Nanobody replacements against a DUF4286 family protein

The chemical problem at this site is to cover a helical surface that mixes small alanines and a proline with long, charged side chains, together with the loop next to it. Burying the nonpolar parts can pay, but any charge taken out of water needs a partner in return. The target is a DUF4286 family protein from Planctomycetota, possibly a single domain of it, and the binder is a nanobody (VHH). All structures and outcomes here are computed, so every verdict reflects a predicted interface and none a measured affinity.

Target sequence: MNAPALYEVEATFADHTVAERWVRWMLDEHITEVCRCGATMGRLIRIDGEKVRYVAQYEFASPGQLENYLQHHAPRLRAEGASRFPLELVSYSRRTGIILRPGG

Starting binder: QVQLVESGGGLVQAGGSLRLSCAASGFLSPFDVVHWYRQAPGKEREWVAAILLLNSSTHYADSVKGRFTISRDNAKNTVYLQMNSLKPEDTAVYYCNVLTFLSPDDLEQYWGQGTQVTVSA

Here is the predicted structure of the unmutated complex.
């Protein structure tokens, strides 16, 4: 099965200032690096509501390409993020899926 | 399993320096992150500094930038926190922490018992 795969990382913050630094890092460096490591696209979404929340969405060409990313690149990239933004400052939730049909 | 022992705390006058050590027993992965945290009486624990073992990149809380330096010695499996220009506000118990990932969504943290730093006016 060669359907595209989705990888989402939701980030929640207590502090707007920390979130602003994280968003800048995401947009300036990290999303580009995820794409260099196999994602076919990446974007950052600010989630409406009282909580300070963002979702990074990544698409991969297939579940196999996502699995390759998760095995060979994601450990380094998570460690780099955790060294910049300790888990006391940001809470993450992650999910994966298969894209069944593009919207339209 | 990792065990951490902090040392180097003590009493120092404002403007002085101390060097904290965190000796790790057990295996540390290149993907582990070593942090220093501190907790003052009546306050929540506060992140201070981090070093990524893979490439020794370092990051600091704004309150300590330019005054504190985190570093490592691979031969001794030890991480240091050099604290310069100390202020009474730096008074706290300082904790070493190792963050390791078991899987993408499964992580583990190891904590030392802490070392007291007291900065007198």
């Amino acid at each position: 099965m060669n359907a595209p795969a989705l990888y989402e990382v939701e980030a929640t913050f207590a502090d707007h200032t920390v979130a602003e630094r994280w968003v800048r890092w995401m947009l300036d460096e990290h999303i580009t690096e995820v794409c260099r490591c196999g994602a076919t696209m990446g974007r950052l979404i600010r989630i409406d509501g009282e909580k300070v929340r963002y979702v990074a969405q990544y698409e991969f060409a297939s579940p196999g390409q996502l699995e390759n990313y998760l095995q060979h690149h994601a450990p380094r990239l998570r460690a780099e993020g955790a060294s910049r933004f300790p888990l006391e400052l940001v809470s993450y939730s992650r999910r994966t899926g298969i894209i069944l049909r593009p919207g339209g | 399993q990792v065990q951490l022992v902090e040392s180097g705390g003590g009493l120092v006058q404002a403007g002085g320096s101390l060097r904290l050590s965190c000796a790790a027993s057990g295996f540390l992965s290149p993907f582990d992150v070593v942090h220093w945290y501190r907790q003052a009486p009546g306050k929540e624990r506060e992140w201070v500094a981090a070093i990524l073992l893979l490439n020794s990149s370092t990051h600091y809380a704004d309150s300590v930038k330019g005054r504190f330096t985190i570093s490592r010695d691979n031969a001794k499996n030890t991480v240091y926190l050099q604290m310069n220009s100390l202020k009474p506000e730096d008074t706290a118990v300082y904790y070493c922490n190792v963050l390791t990932f078991l899987s993408p969504d499964d992580l583990e943290q190891y904590w030392g018992q802490g070392t007291q730093v007291t900065v007198s006016a």

Numbering is sequential along each chain and follows no antibody scheme. In the starting model, the binder's CDR1 and CDR2 lie along the target helix from P75 to R84. The binder's framework meets target P86 and E88, and its CDR3 touches target R78, A82 and L87. Every replacement is in the binder. Each mutant is made from, and compared with, the reference, meaning the best design so far.

Mutant 1. L54Y with H59T is flagged as probably far looser than the reference. Both positions are in CDR2. The new tyrosine rests against target R76, as the leucine does. The threonine keeps the histidine's contacts with target S83 and R84 and adds a hydrogen bond to the S83 backbone. Small shifts also appear in CDR3, but the contacts do not explain so large a decline, and neither replacement can be blamed alone. The starting design remains the reference.

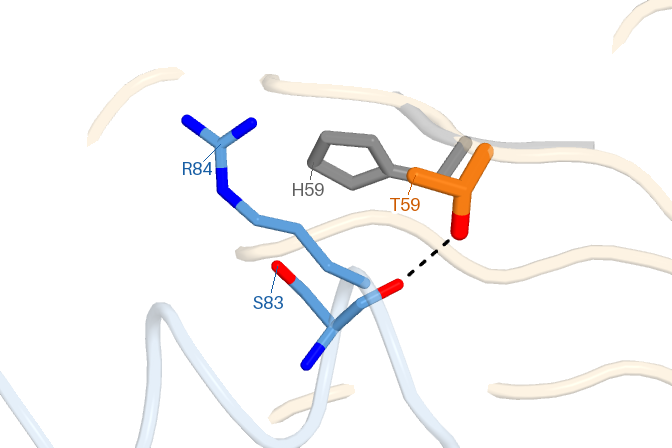
H59T beside target S83 and R84, with the old side chain in gray, the new one in orange and target residues in blue. Throughout, dashed lines are the polar contacts of just the one model drawn; the description keeps to bonds found in a majority of the models.

Mutant 2. Carrying F31A and L107M, the binder is predicted to bind much like the reference. In CDR1, the F31 ring covers target P75 and R76, whereas alanine only grazes them and A79. In CDR3, methionine takes over the leucine's contact with target L87. Binder Y37 also gains a hydrogen bond to target E88. Either the ring contributes little or the other changes offset its loss. Neither replacement is kept.

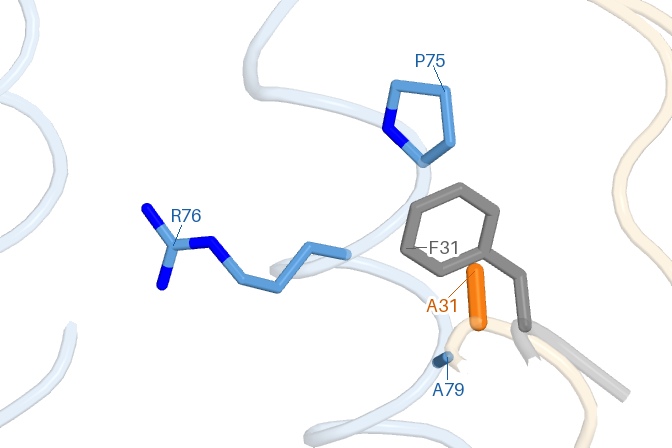
F31A with target P75, R76 and A79.

Mutant 3. L54H likely leaves complex formation about unchanged. Histidine lies against target R76 just as leucine does, which suggests that this contact does not require a purely nonpolar side chain. Binder P104 trades its side-chain contact with target R78 for a backbone hydrogen bond. That exchange also appears in mutant 1, so it is a poor guide to outcome. The reference stands.

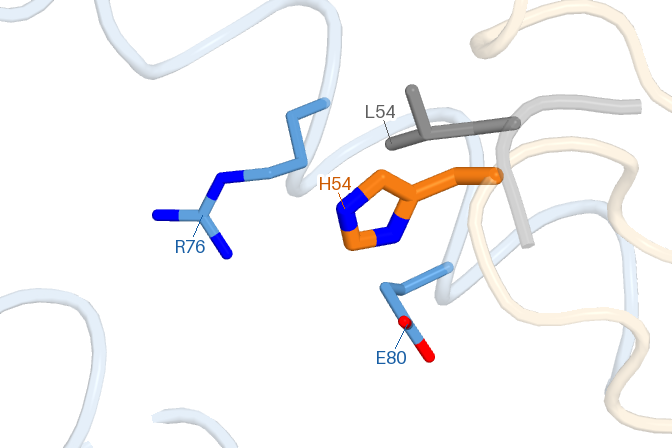
L54H with target R76 and E80.

Mutant 4. The predicted affinity with H59Q and F101L shows a steep decline from the reference. In the reference, binder H59 lies against target S83 and R84, and F101 in CDR3 meets target R78 and A82. The mutant cannot be placed reliably on the target, so its contacts are unknown. Both mutants that replace H59 fare badly, hinting that the histidine matters, although each carries a second change. The pair is dropped.

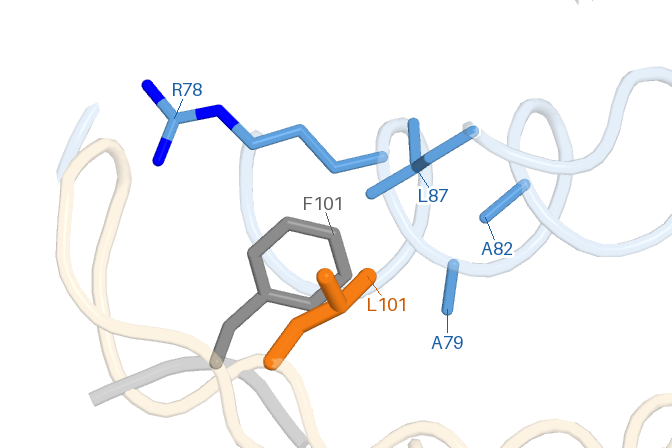
F101L with target R78, A79, A82 and L87.

Mutant 5. L52N is flagged as probably indistinguishable from the reference. The CDR2 leucine sits against target A79 and E80, while the polar asparagine only brushes these and S83. Loosening this contact has no evident cost, perhaps because a position beside a glutamate stays partly wet and gains little from a hydrocarbon side chain. L52 stays.

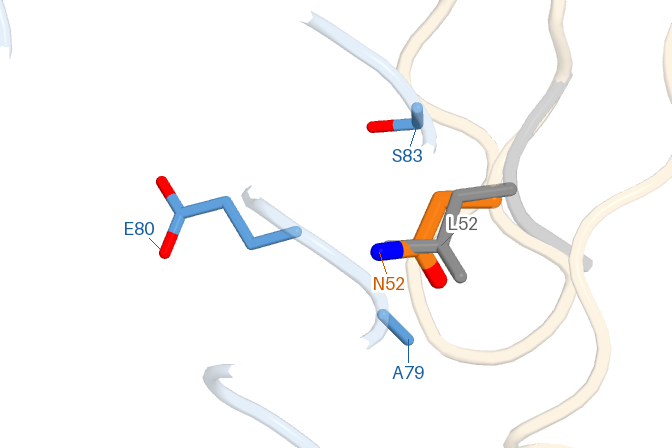
L52N with target A79, E80 and S83.

Mutant 6. With P104I, the binder is expected to bind about as well as the reference. The CDR3 proline touches target R78. Isoleucine reaches a different patch, formed by target L70 on a helix and Y7 and R94 on strands, while its backbone hydrogen-bonds to R78. A nonpolar side chain can evidently fit there, but the added contacts bring no predicted gain. The replacement is not retained.

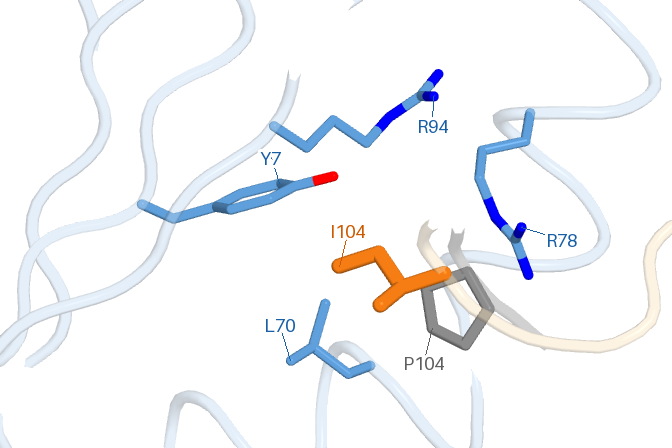
P104I with target Y7, L70, R78 and R94.

Mutant 7. F101Y likely has little effect on complex formation. The phenylalanine meets target R78 and A82. Tyrosine lies against target P75 and R78 and hydrogen-bonds to the backbone at P75 and A79. A hydroxyl gives up bonds to water when it enters an interface, so the new bonds may only repay that cost. The starting design is still the reference.

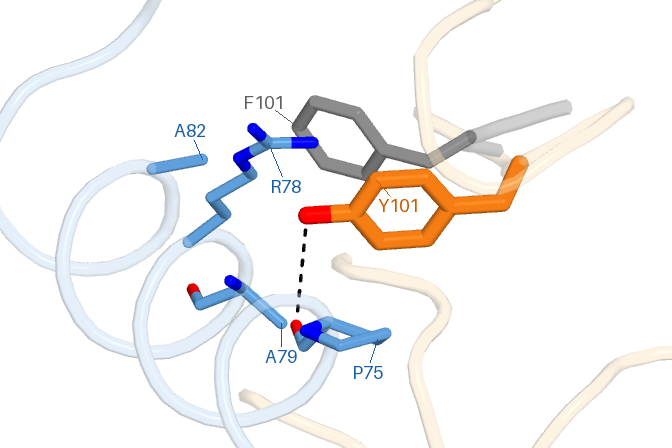
F101Y with target P75, R78, A79 and A82.

Mutant 8. For P104W with E108A, the affinity prediction is an improvement over the reference. Where proline touches only target R78, tryptophan lies against target Y7, L70 and R94 and hydrogen-bonds to R78 through its backbone. Binder position 108, also in CDR3, has no lasting contact with the target as either glutamate or alanine. Binder F101 gains target A79, while L107 leaves target L87. Isoleucine reaches the same patch in mutant 6 without benefit, so the broad indole may fill it better. Removing the glutamate could also help by altering the loop's charge or shape, and the two effects are not separated. Both replacements enter the new reference.

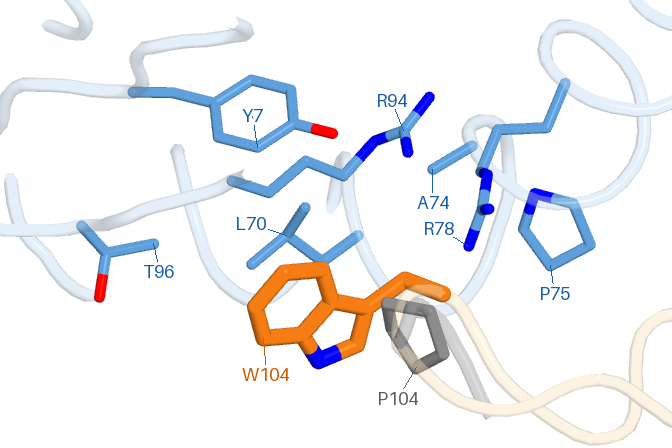
P104W with target Y7, L70, A74, P75, R78, R94 and T96.

Mutant 9. L54S with W104F is flagged as probably looser than the reference. Serine at 54 no longer reaches target R76. Phenylalanine at 104 keeps target L70 and the backbone bond to R78 but loses Y7 and R94. The result fits the idea that the larger ring system is needed to span this patch, though the lost R76 contact may contribute too. L54 and W104 stay.

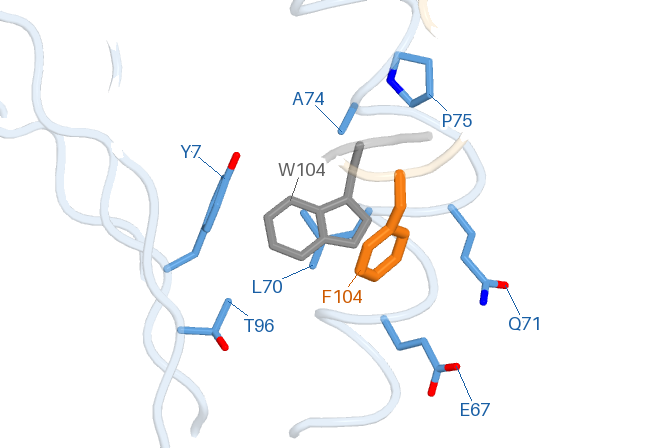
W104F with target Y7, E67, L70, Q71, A74, P75 and T96.

Mutant 10. Carrying F101I, the binder is predicted to bind better than the reference. In this reference the phenylalanine touches target P75, R78, A79 and A82, and isoleucine keeps all but A82. Nearby, binder S103 and D106 gain backbone hydrogen bonds to target R78, and L107 returns to target L87. The gain belongs to this single replacement. Plausibly the compact, β-branched side chain lets CDR3 settle around the arginine in a way that phenylalanine and tyrosine do not. F101I is carried into the new reference.

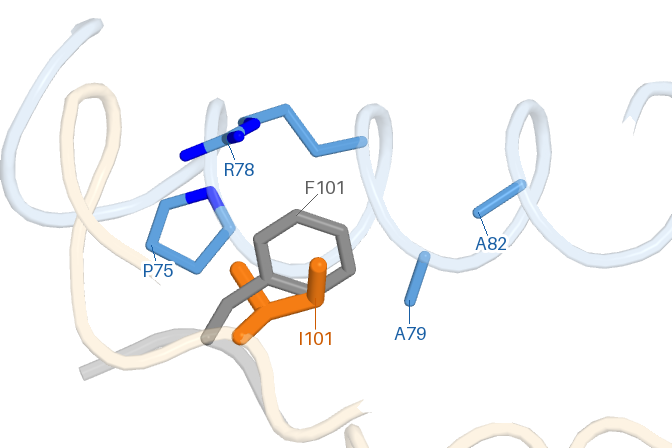
F101I with target P75, R78, A79 and A82.

Mutant 11. V33L with D106Q likely disfavors complex formation strongly. Leucine at 33, in CDR1, touches the same target residues as valine: A79, A82 and S83. Glutamine at 106 loses the backbone bond to target R78 and hardly reaches that residue. Binder H35 also loses target P86, and new hydrogen bonds from binder Y37 to target E88 and binder H59 to target S83 do not compensate. The longer leucine may crowd the helix, the grip on R78 may weaken, or both. Neither replacement is kept.

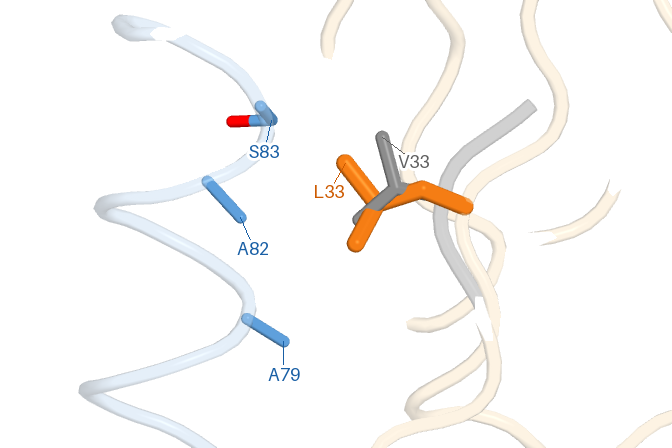
V33L with target A79, A82 and S83.

Mutant 12. With L99F and I101K, predicted affinity falls far below that of the reference. No dependable binding arrangement emerges, so only the old contacts offer clues. Binder L99 in CDR3 rests on target L87, where a phenyl ring may be too bulky. I101 rests on target P75, R78 and A79, where lysine would bring a positive charge next to an arginine. Either could be responsible, and the reference is unchanged.

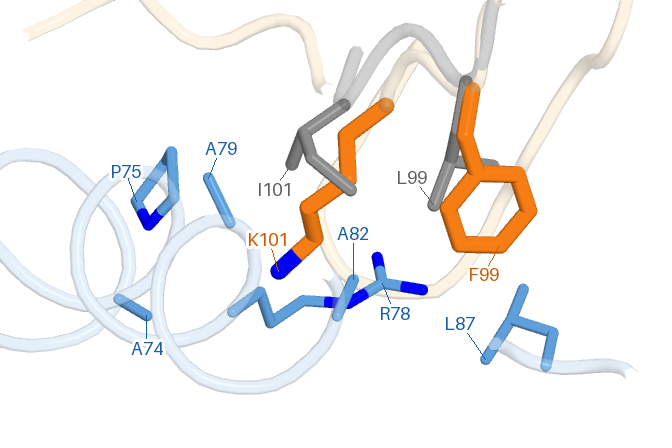
L99F and I101K laid onto the earlier design's pose, with target A74, P75, R78, A79, A82 and L87.

Mutant 13. L52P with S103R is flagged as probably looser than the reference. Proline at 52 gives up target A79 and E80 and touches S83 instead. Arginine at 103 makes no persistent contact, and the backbone bonds from both 103 and 106 to target R78 disappear. Binder V33 also loses target A82. Since mutant 5 tolerates weaker contact at 52, the likelier causes are proline's constraint on the CDR2 backbone or the disruption around R78. Both replacements are discarded.

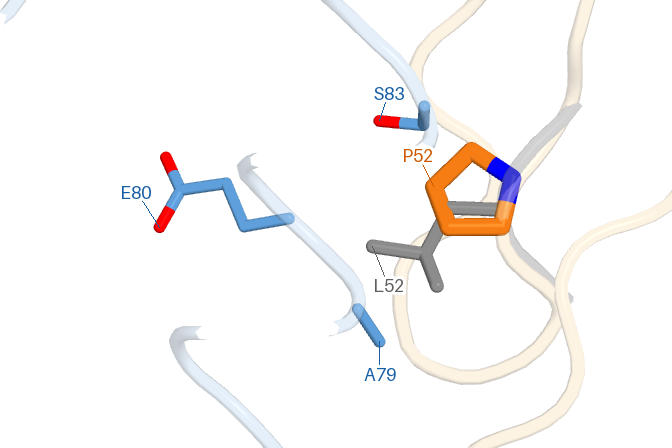
L52P with target A79, E80 and S83.

Mutant 14. Bearing V33K and A50N, the binder is predicted to bind far worse than the reference. In the reference, binder V33 fits against target A79, A82 and S83, and A50 in CDR2 also meets S83. The modelled mutant has no trustworthy position on the target. These small side chains probably allow a close approach to the helix, leaving little room for larger groups that need water. The pair is not carried forward.

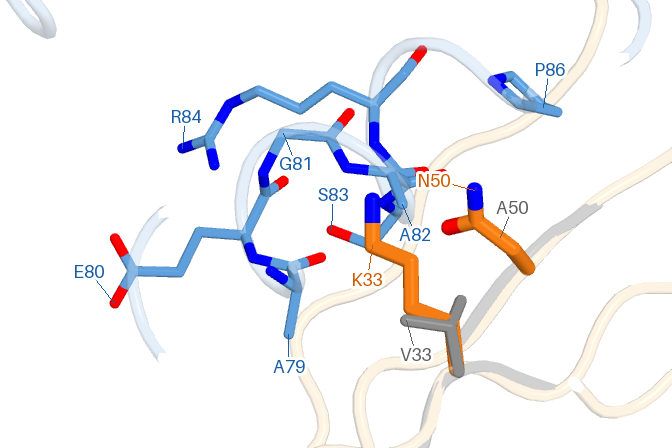
V33K and A50N laid onto the earlier design's pose, with target A79, E80, G81, A82, S83, R84 and P86.

Mutant 15. I101M with W104D likely works heavily against complex formation. Methionine keeps target R78 but loses the isoleucine's contacts with P75 and A79. Aspartate forms a salt bridge with R78 but abandons the tryptophan's patch, which in this reference comprises target Y7, L70, R94 and T96. The backbone bonds from binder 103, 104 and 106 to R78 all vanish. The salt bridge apparently cannot make up for the lost burial and hydrogen bonding. The reference holds.

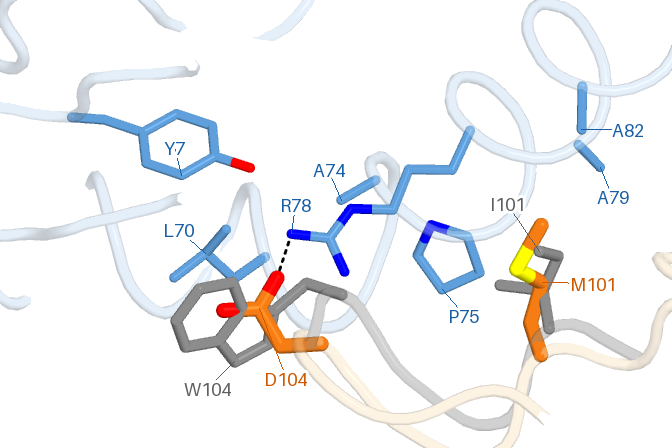
W104D and I101M with target Y7, L70, A74, P75, R78, A79 and A82.

Mutant 16. For D106S with L107Q, predicted affinity rises above that of the reference. Serine keeps the backbone hydrogen bond that aspartate makes to target R78, so that bond does not need a negative side chain. Glutamine preserves the leucine's contact with target L87 and adds a hydrogen bond to R78. Its methylenes can lie against a nonpolar surface while its amide serves a polar partner, which may explain the gain, although the serine could share the credit. Both replacements are kept.

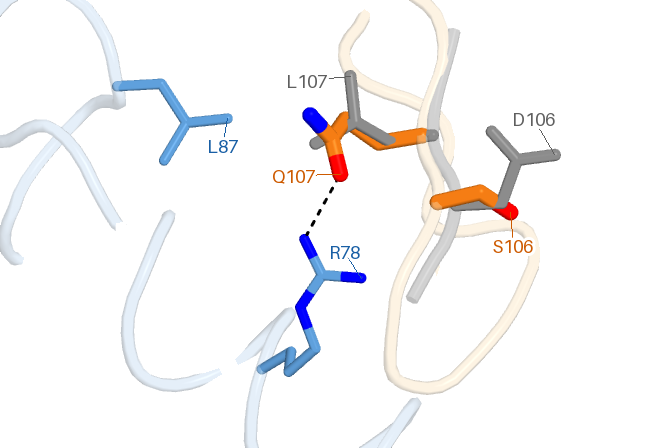
L107Q and D106S with target R78 and L87.

Mutant 16 is the best design overall, with a confidently modelled interface and far better predicted binding than the start. It carries F101I, P104W, D106S, L107Q and E108A, all in CDR3.

Final binder: QVQLVESGGGLVQAGGSLRLSCAASGFLSPFDVVHWYRQAPGKEREWVAAILLLNSSTHYADSVKGRFTISRDNAKNTVYLQMNSLKPEDTAVYYCNVLTILSWDSQAQYWGQGTQVTVSA

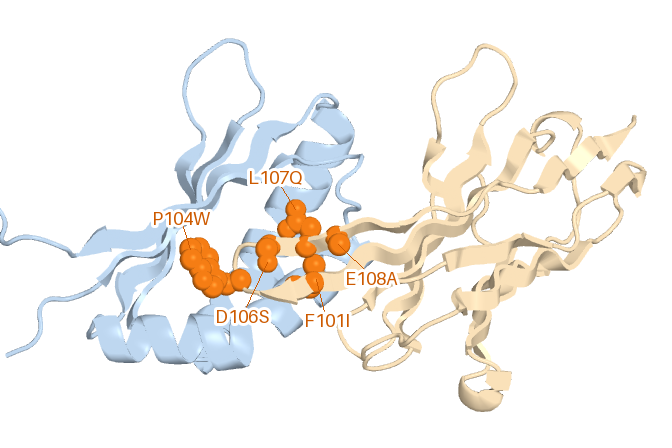
The whole final complex, with the target in pale blue, the binder in pale orange and the side chains that differ from the start as orange spheres.

The predictions favor a binder whose CDR3 closes around target R78, with backbone hydrogen bonds from S103, W104 and S106 and a further bond from Q107. They favor a compact, branched hydrophobe at binder 101, against target P75, R78 and A79, and a broad aromatic at 104, across target Y7, L70, R94 and T96. At 107 they favor a side chain that can touch target L87 while bonding to R78. Only the isoleucine's benefit is shown in isolation.

Elsewhere, the predictions favor keeping small side chains at binder 33 and 50 against the target helix, H59 against target S83 and R84, and L99 against target L87, although this evidence comes from paired replacements. Binder H35 and W47 on target P86, and Y37 and the R45 salt bridge at target E88, complete the interface but are never varied. Binder positions 31, 52 and 54 accept some changes without gain. The features to avoid, judging from the poorer predictions, are extra bulk or charge at 33, 50 and 99, positive charge beside target R78, proline at 52, and a salt bridge bought at the cost of the tryptophan's patch.